The target is 7,8-dihydroneopterin aldolase from Bacteroidota.

Target sequence: MENRITINDIRSYAFHGCMAEEEKTGAFFRTDVEMETDFRQAAENDDISGTVNYAAVYGIVQAEMKIRSRLIENVAYRIFVSIKKTFPQIKHLRIRVAKLNPPMDGNVGSAAVEIND

Starting nanobody, numbered sequentially rather than by an antibody scheme: DVQLVESGGGLVHPGGSLRLSCAASGRTSSIDAMGWFRQAPGKDREFVAAILWKGGTTYYADSVQGRFTISRDNDKNSVYLQMNSLKPEDTAVYYCAAEVETSSGSGSTYFGYWGRGTQVTVSS

The two are predicted to dock like this:
């Protein structure tokens, strides 16, 4: 049985990147979270304590996005670890972090990393 | 193909206020976000504030959070920056910038359209 909670299109303005100008100018980022967890008991009993609080997950994402990383992989990893630690009931976690309109040569709409277990 | 014109800069004492305006013209229908950046003499250009055109979500640099407010008027294709509690370190040329969604699928411009800037000087 696949029971999933998704939080899509979390928008942040953040300063991740290796280039010196990125530290000052920043960019928009998009984070998407997908969590597999058994929330059947919470769903049957209308009990918030039996599921993953998606507002808390949103808070984790935003808090980690405020901490500048040189690599998008590093911020994605920190988000992944923090969510798994906070909600050990998550069976599978997928995190996608994308830098929108990255400051690079060429026409690139986004650059993204994805971590899943 | 988007033109941006800033106004509202000037000289103000510490603790004072200014309101900057930026009017967009040309192919404004593709504007995805607008923002303000600033550059002090001898320093890198830095982010100040941005607003998403749809939904109106706002973002601020830590150094201006709580003191500056970005807003928009979609009917006038304009963005504003209300600057309160100004400090000498806010002295800079302030640039309006626009990010547009490309229609060609060739990517996008990272705040690819810029105004000429307006000077803000905070001095005792």
């Amino acid at each position: 049985m696949e029971n999933r909670i998704t939080i899509n299109d979390i928008r942040s303005y953040a300063f991740h990147g290796c280039m010196a100008e990125e530290e000052k100018t920043g960019a928009f980022f998009r984070t998407d979270v997908e969590m597999e967890t058994d929330f059947r008991q919470a769903a049957e009993n209308d009990d918030i304590s039996g599921t993953v609080n998606y507002a808390a997950v949103y808070g984790i994402v935003q808090a980690e996005m405020k901490i500048r990383s040189r690599l998008i992989e590093n911020v994605a990893y920190r988000i992944f670890v923090s969510i798994k630690k906070t909600f050990p009931q998550i069976k599978h976690l997928r995190i996608r972090v994308a830098k929108l309109n990255p400051p690079m040569d060429g026409n690139v709409g986004s650059a993204a990393v994805e971590i899943n277990d | 193909d988007v033109q941006l014109v800033e106004s509202g800069g000037g000289l103000v004492h510490p603790g004072g206020s200014l309101r900057l305006s930026c009017a967009a013209s040309g192919r404004t229908s593709s504007i995805d976000a607008m923002g303000w950046f600033r550059q002090a003499p001898g320093k890198d250009r830095e982010f100040v504030a941005a607003i998403l055109w749809k939904g109106g979500t706002t973002y601020y640099a830590d150094s201006v959070q709580g003191r500056f407010t970005i807003s928009r008027d979609n009917d006038k294709n304009s963005v504003y920056l209300q600057m309160n509690s100004l400090k000498p370190e806010d002295t800079a040329v302030y640039y309006c910038a626009a990010e547009v969604e490309t229609s060609s699928g060739s990517g996008s411009t990272y705040f690819g359209y810029w105004g000429r800037g307006t000077q803000v000087t905070v001095s005792s």

Every structure and outcome described here is a computed prediction, and none has been measured.

## Mutant 1: L52G

L52G makes a much poorer predicted binder than the starting design, our first template. In the template, L52 of the binder's CDR2 rests against F28, an aromatic residue on a target strand. With glycine, no reliable complex is predicted. Removing the side chain takes away a hydrophobic contact and loosens the backbone, and either could matter.

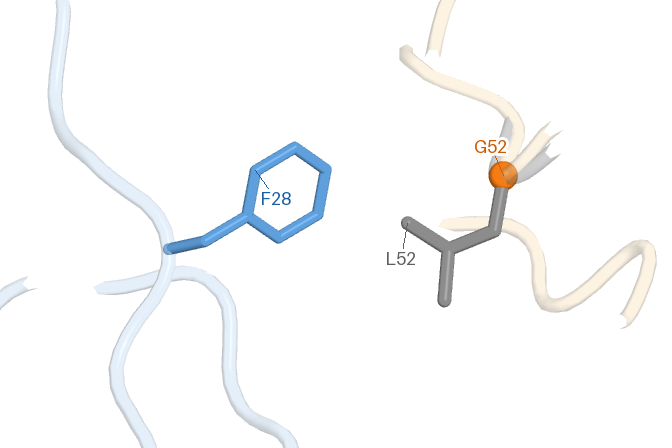
L52G beside target F28, overlaid on the template's pose, with the old side chain gray, the new residue orange and the target blue. Each close-up shows one of several predicted models, with close polar atoms joined by dashes; some don't hold up in repeat predictions, and the text doesn't count them.

## Mutant 2: Y59D+E99T+Y110M

Y59D+E99T+Y110M is predicted to impair binding severely. The template's Y59, in CDR2, lies across target S12, Y13 and F28. In CDR3, E99 hydrogen-bonds to target N101, while Y110 bonds to the target's G26 backbone and touches A27 and N101. The mutant has no dependable pose, and with both tyrosines and the glutamate replaced together, the blame cannot be divided.

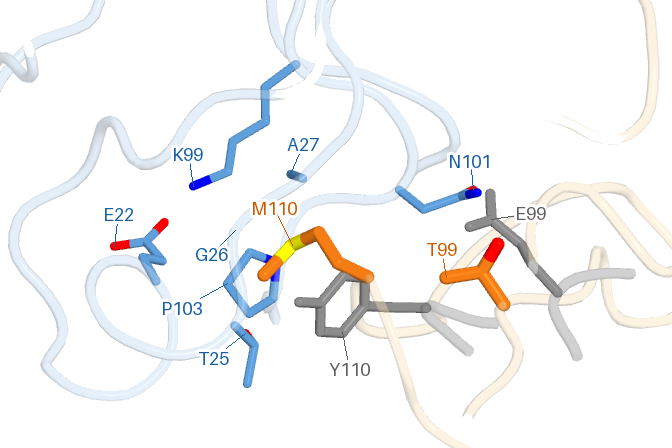
Y110M and E99T, with target residues including G26, A27 and N101.

## Mutant 3: L52I

Even the conservative L52I gives a far poorer predicted binder. The leucine's contact with target F28 gives way to an uncertain pose. Isoleucine is just as hydrophobic but branches closer to the backbone, so side-chain shape may matter here more than greasiness alone.

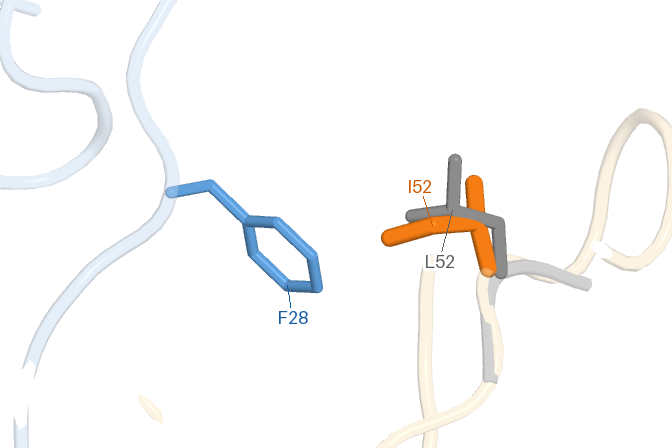
L52I beside target F28, overlaid on the template's pose.

## Mutant 4: G105R

G105R, in CDR3, is predicted to improve binding. The glycine has no stable contact, whereas the arginine reaches N101 in a target loop. Elsewhere, binder L52 and Y59 now meet target R11, and binder Y110 leaves target A27. The benefit may come from the longer reach, the wider adjustment, or both. This mutant becomes the template.

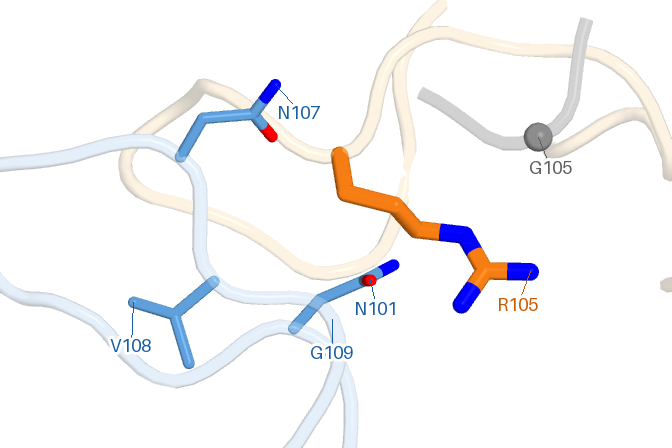
G105R with target N101, N107, V108 and G109.

## Mutant 5: L52E+F111W

The pair L52E+F111W yields a better predicted binder. Like the leucine, E52 touches target F28, but it turns a simple contact with target R11 into a salt bridge. In CDR3, F111 only grazes target Y13 and F28; W111 settles against both and hydrogen-bonds to Y13, as an indole can and a phenyl ring cannot.

New hydrogen bonds also join binder D32 to target N101 and binder T109 to target T25, while binder F47 and Y59 lose their bonds to the backbones of target K24 and R11. Both edits make chemical sense, though neither is tested alone, and both enter the template.

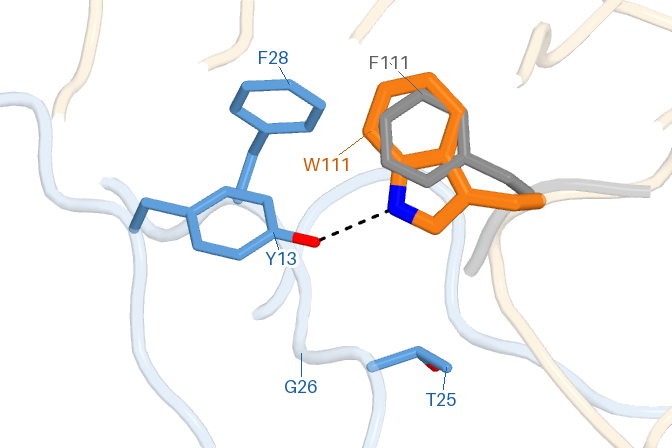
F111W with target Y13, T25, G26 and F28.

## Mutant 6: E52L+R105S+Y110E

Predicted binding is greatly impaired by E52L+R105S+Y110E. Leucine at 52 keeps target F28 but cannot pair with R11, and serine loses the arginine's light touch on the target's 101–105 loop. E110 still meets target N101 but gives up A27 and F28. The pose shifts, and the hydrogen bond from binder W111 to target Y13 disappears. Any of these losses could contribute.

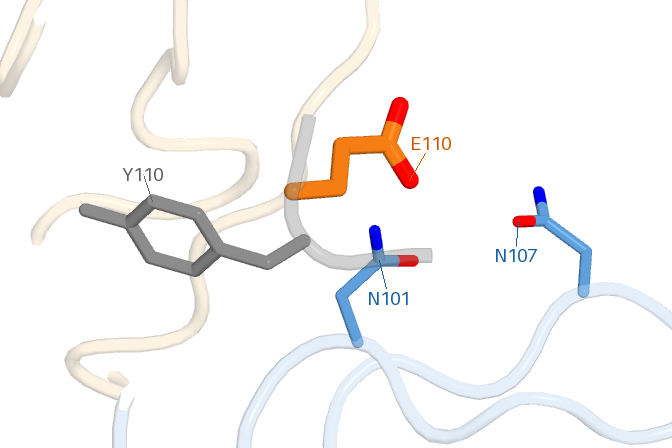
Y110E with target N101 and N107.

## Mutant 7: S104R

S104R is a better predicted binder than the template. This CDR3 serine makes no lasting contact, but arginine extends to target D105 and G106. A positive side chain near an aspartate is plausibly favorable, although the model shows packing rather than a salt bridge. R104 is carried forward.

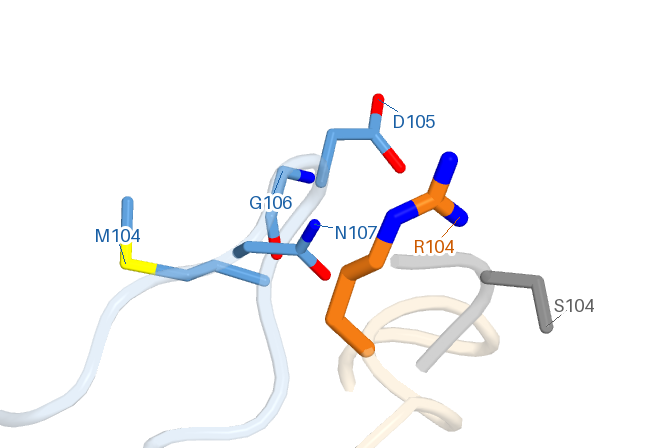
S104R with target M104, D105, G106 and N107.

## Mutant 8: Y59L

With Y59L, the design becomes a much poorer predicted binder. Leucine touches the same target residues as tyrosine: R11, S12, Y13 and F28. Farther away, binder D32 loses its hydrogen bond to target N101, and binder R104 leaves target G106. These changes hardly explain so large a drop. A flat aromatic ring may simply cover this strand surface more closely than leucine can.

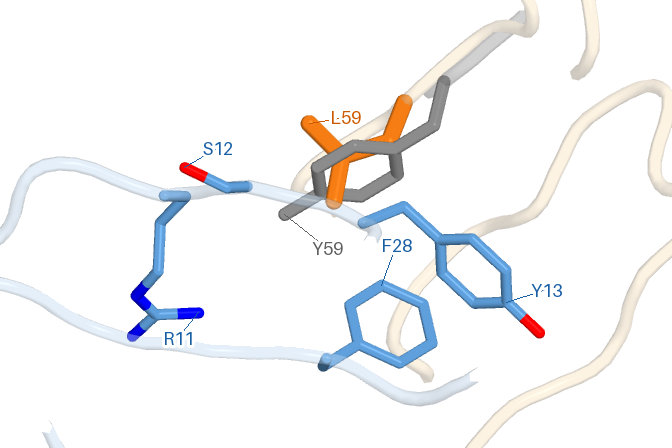
Y59L with target R11, S12, Y13 and F28.

## Mutant 9: A50T

A50T leaves predicted binding essentially unchanged. The CDR2 alanine touches target F28, and threonine reaches Y13 as well. Binder D44 and S106 gain contacts with target K24 and D105 respectively, while binder R104 loses target G106. There seems to be room for a slightly larger residue but no reward for it, and the template keeps A50.

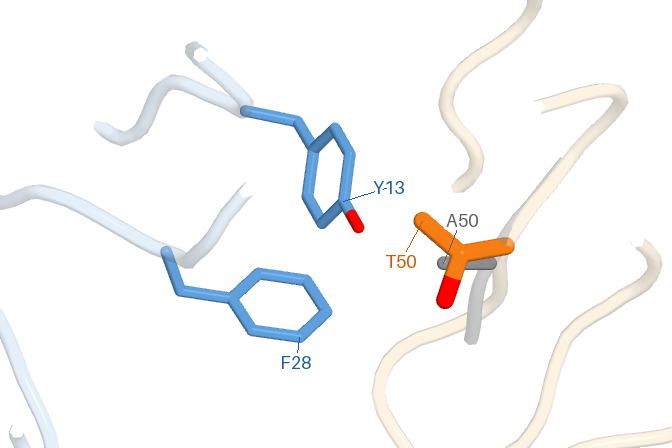
A50T with target Y13 and F28.

## Mutant 10: Y59I+R105E+Y110L

Y59I+R105E+Y110L is predicted to impair binding heavily. The model cannot place this mutant with confidence. It lacks both the Y59 ring that covers target R11 to Y13 and the Y110 ring beside target A27, F28 and N101, and it reverses a charge near target D105. Given mutant 8, losing Y59 might suffice, so this says little about leucine at 110.

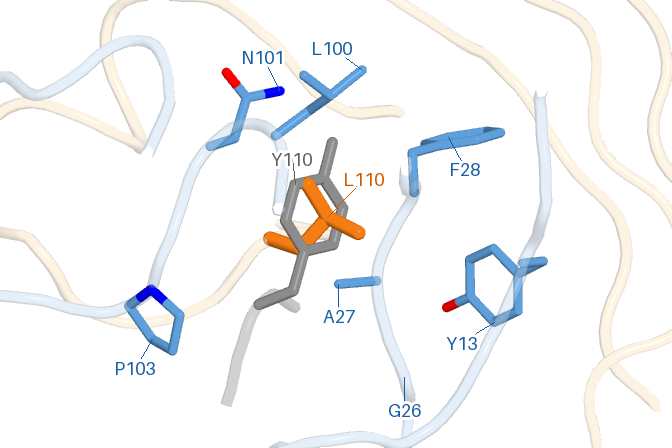
Y110L with target residues including A27, F28, N101 and P103.

## Mutant 11: E99L+S108G+Y110I

Together, the CDR3 edits E99L+S108G+Y110I are predicted to improve binding. E99 has no consistent partner in the template, whereas leucine lies against target F28 and N101. G108 trades the serine's contact with target M19 for a backbone-to-backbone hydrogen bond with E22, in a helix. I110 keeps target A27 and F28 and exchanges N101 for P103.

Binder E52 comes away from target F28, and binder D32 loses its bond to target N101. Aliphatic side chains plausibly suit the nonpolar surface around F28, and glycine may let the loop approach the helix, but their shares cannot be separated. All three join the template.

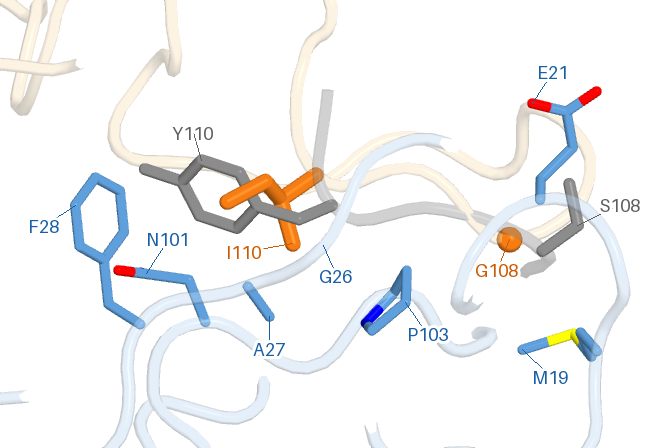
Y110I and S108G, with target residues including M19, E21, A27, F28 and P103.

## Mutant 12: G55S+S103E+I110R

G55S+S103E+I110R is a poorer predicted binder. Position 55, in CDR2, has no steady contact either way, and E103 loses the serine's faint contact with target N107. R110 leaves target A27, F28 and P103 to touch N101 and hydrogen-bond to the G106 backbone. Binder G108 and T109 also lose their bonds to target E22 and T25. The new polar contact apparently fails to repay these losses.

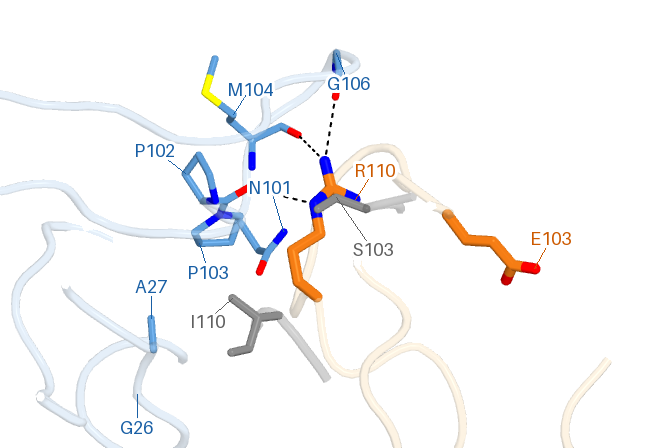
I110R and S103E, with target residues including A27, N101, P103 and G106.

## Mutant 13: A50I+I110Y

A50I+I110Y is predicted to impair binding sharply. I50 adds target Y13 to the alanine's F28 contact. Y110 keeps target A27 and F28, swaps P103 for N101 and bonds to the F28 backbone. Meanwhile, the hydrogen bonds from binder G108 and T109 to the target helix vanish. Tyrosine served at 110 in earlier templates, so crowding from I50, or a poor fit with the remodelled CDR3, may be responsible.

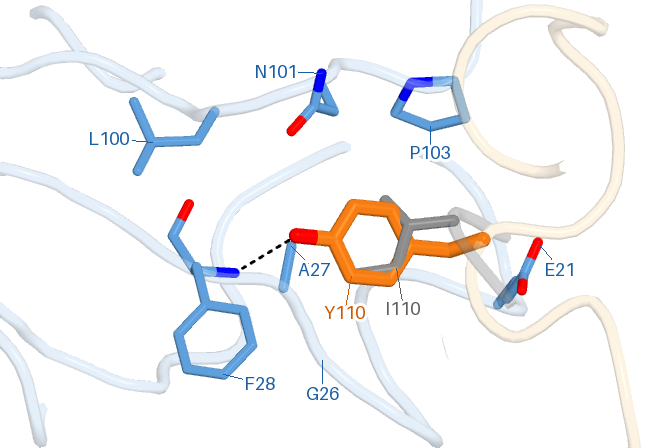
I110Y with target residues including A27, F28, N101 and P103.

## Mutant 14: E52W+G108Y

Introducing E52W+G108Y makes a poorer predicted binder. Tryptophan reaches target F28 but forfeits the salt bridge with R11. Tyrosine touches target M19, while the glycine's backbone bond to target E22 is lost. Each edit exchanges a specific polar interaction for bulkier packing, and the combined trade appears unfavorable.

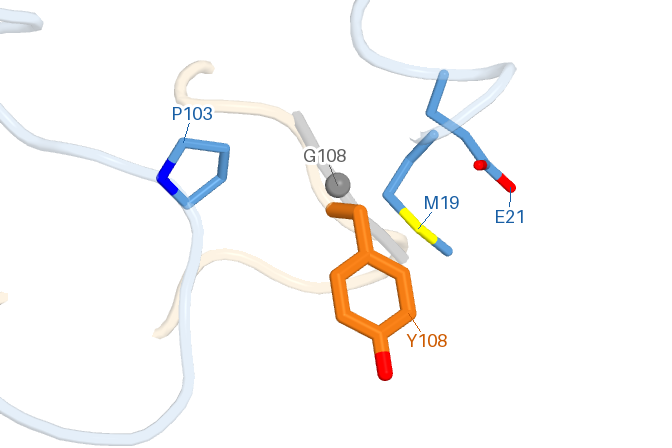
G108Y with target M19, E21 and P103.

## Mutant 15: A50W+L99K

A50W+L99K is a far poorer predicted binder. Both original residues touch target F28, with L99 also meeting N101, and the mutant has no trustworthy pose. Tryptophan may be too large for the alanine's space, and lysine would bring a charge against a nonpolar ring. Either is a plausible cause.

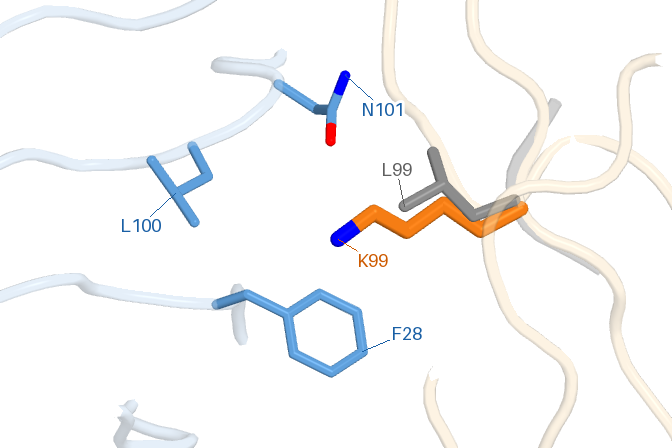
L99K with target F28, L100 and N101, overlaid on the template's pose.

## Mutant 16: A33L+R105K

Binding is predicted to be strongly impaired by A33L+R105K. In CDR1, L33 touches target F28 as the alanine does, but binder A50 and L99 both lose that ring. Lysine preserves the charge at 105 yet contacts target P103 instead of D105. The larger L33 may push its neighbors off F28, though the lysine cannot be excluded.

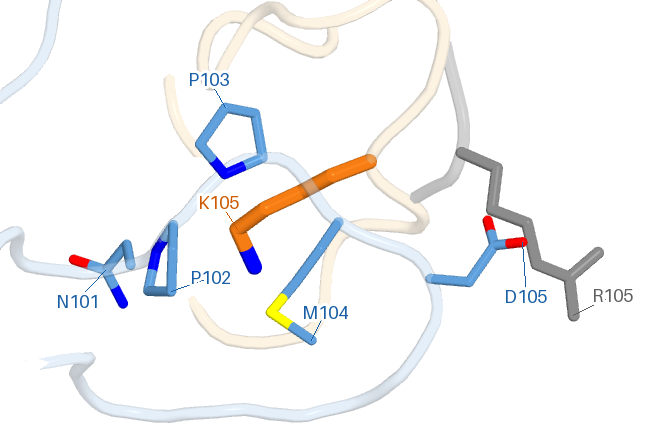
R105K with the target loop from N101 to D105.

## Mutant 17: A50L+G108T

A50L+G108T gives a much poorer predicted binder. L50 touches target Y13 as well as F28, but binder A33 loses F28, and binder E52 and Y59 both lose target R11. T108 meets target E21 in place of the glycine's backbone bond to E22. Extra bulk at 50 may displace the neighboring residues, although again the edits are not separated.

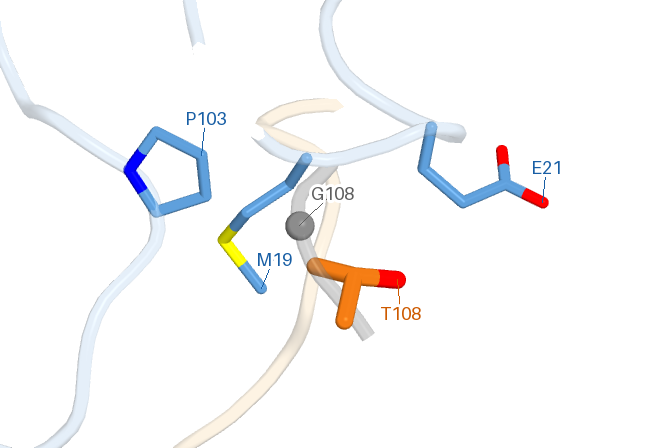
G108T with target M19, E21 and P103.

## What the target asks of a binder

The best design is mutant 11, a far better predicted binder than the start, with a confidently modelled interface. It carries L52E+E99L+S104R+G105R+S108G+Y110I+F111W.

Final sequence: DVQLVESGGGLVHPGGSLRLSCAASGRTSSIDAMGWFRQAPGKDREFVAAIEWKGGTTYYADSVQGRFTISRDNDKNSVYLQMNSLKPEDTAVYYCAALVETSRRSGGTIWGYWGRGTQVTVSS

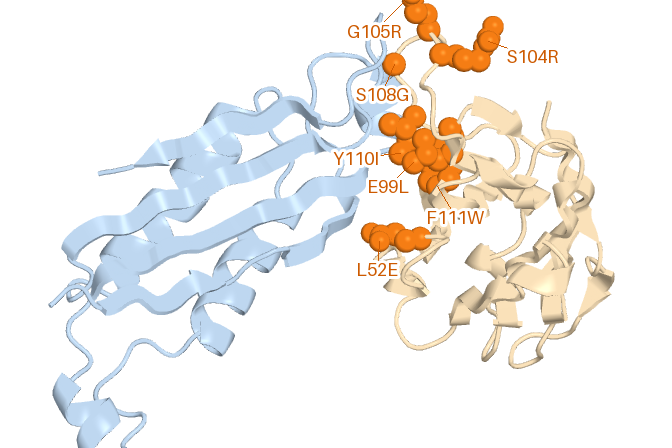
The whole final complex, with the target pale blue, the binder pale orange and the side chains that differ from the start as orange spheres.

The predictions favor a close, largely nonpolar fit around target F28 and Y13. On the binder, that means an aromatic Y59, small residues at 33 and 50, and the combination of aliphatic L99 and I110 with W111, which also hydrogen-bonds to target Y13. The framework extends this surface, with F47 against target Y13 and F15, and F37 against target T25.

Around that center, they favor well-placed polar partners: binder E52 for target R11, binder D62 for target K66, and the G108 backbone and T109 for target E22 and T25. Arginines at binder 104 and 105, near the target's D105 loop, each improve predicted binding alone, although R104 has no steady contact in the final model.

The clearest things to avoid are glycine or isoleucine at 52 and leucine at 59, each tested singly. Combined edits also argue, less directly, against bulk at 33, 50 or 108, lysine at 99, a charge at 110 and replacing R105. Throughout, the predictions favor preserving the fit of neighboring residues over enlarging one side chain to gain a contact.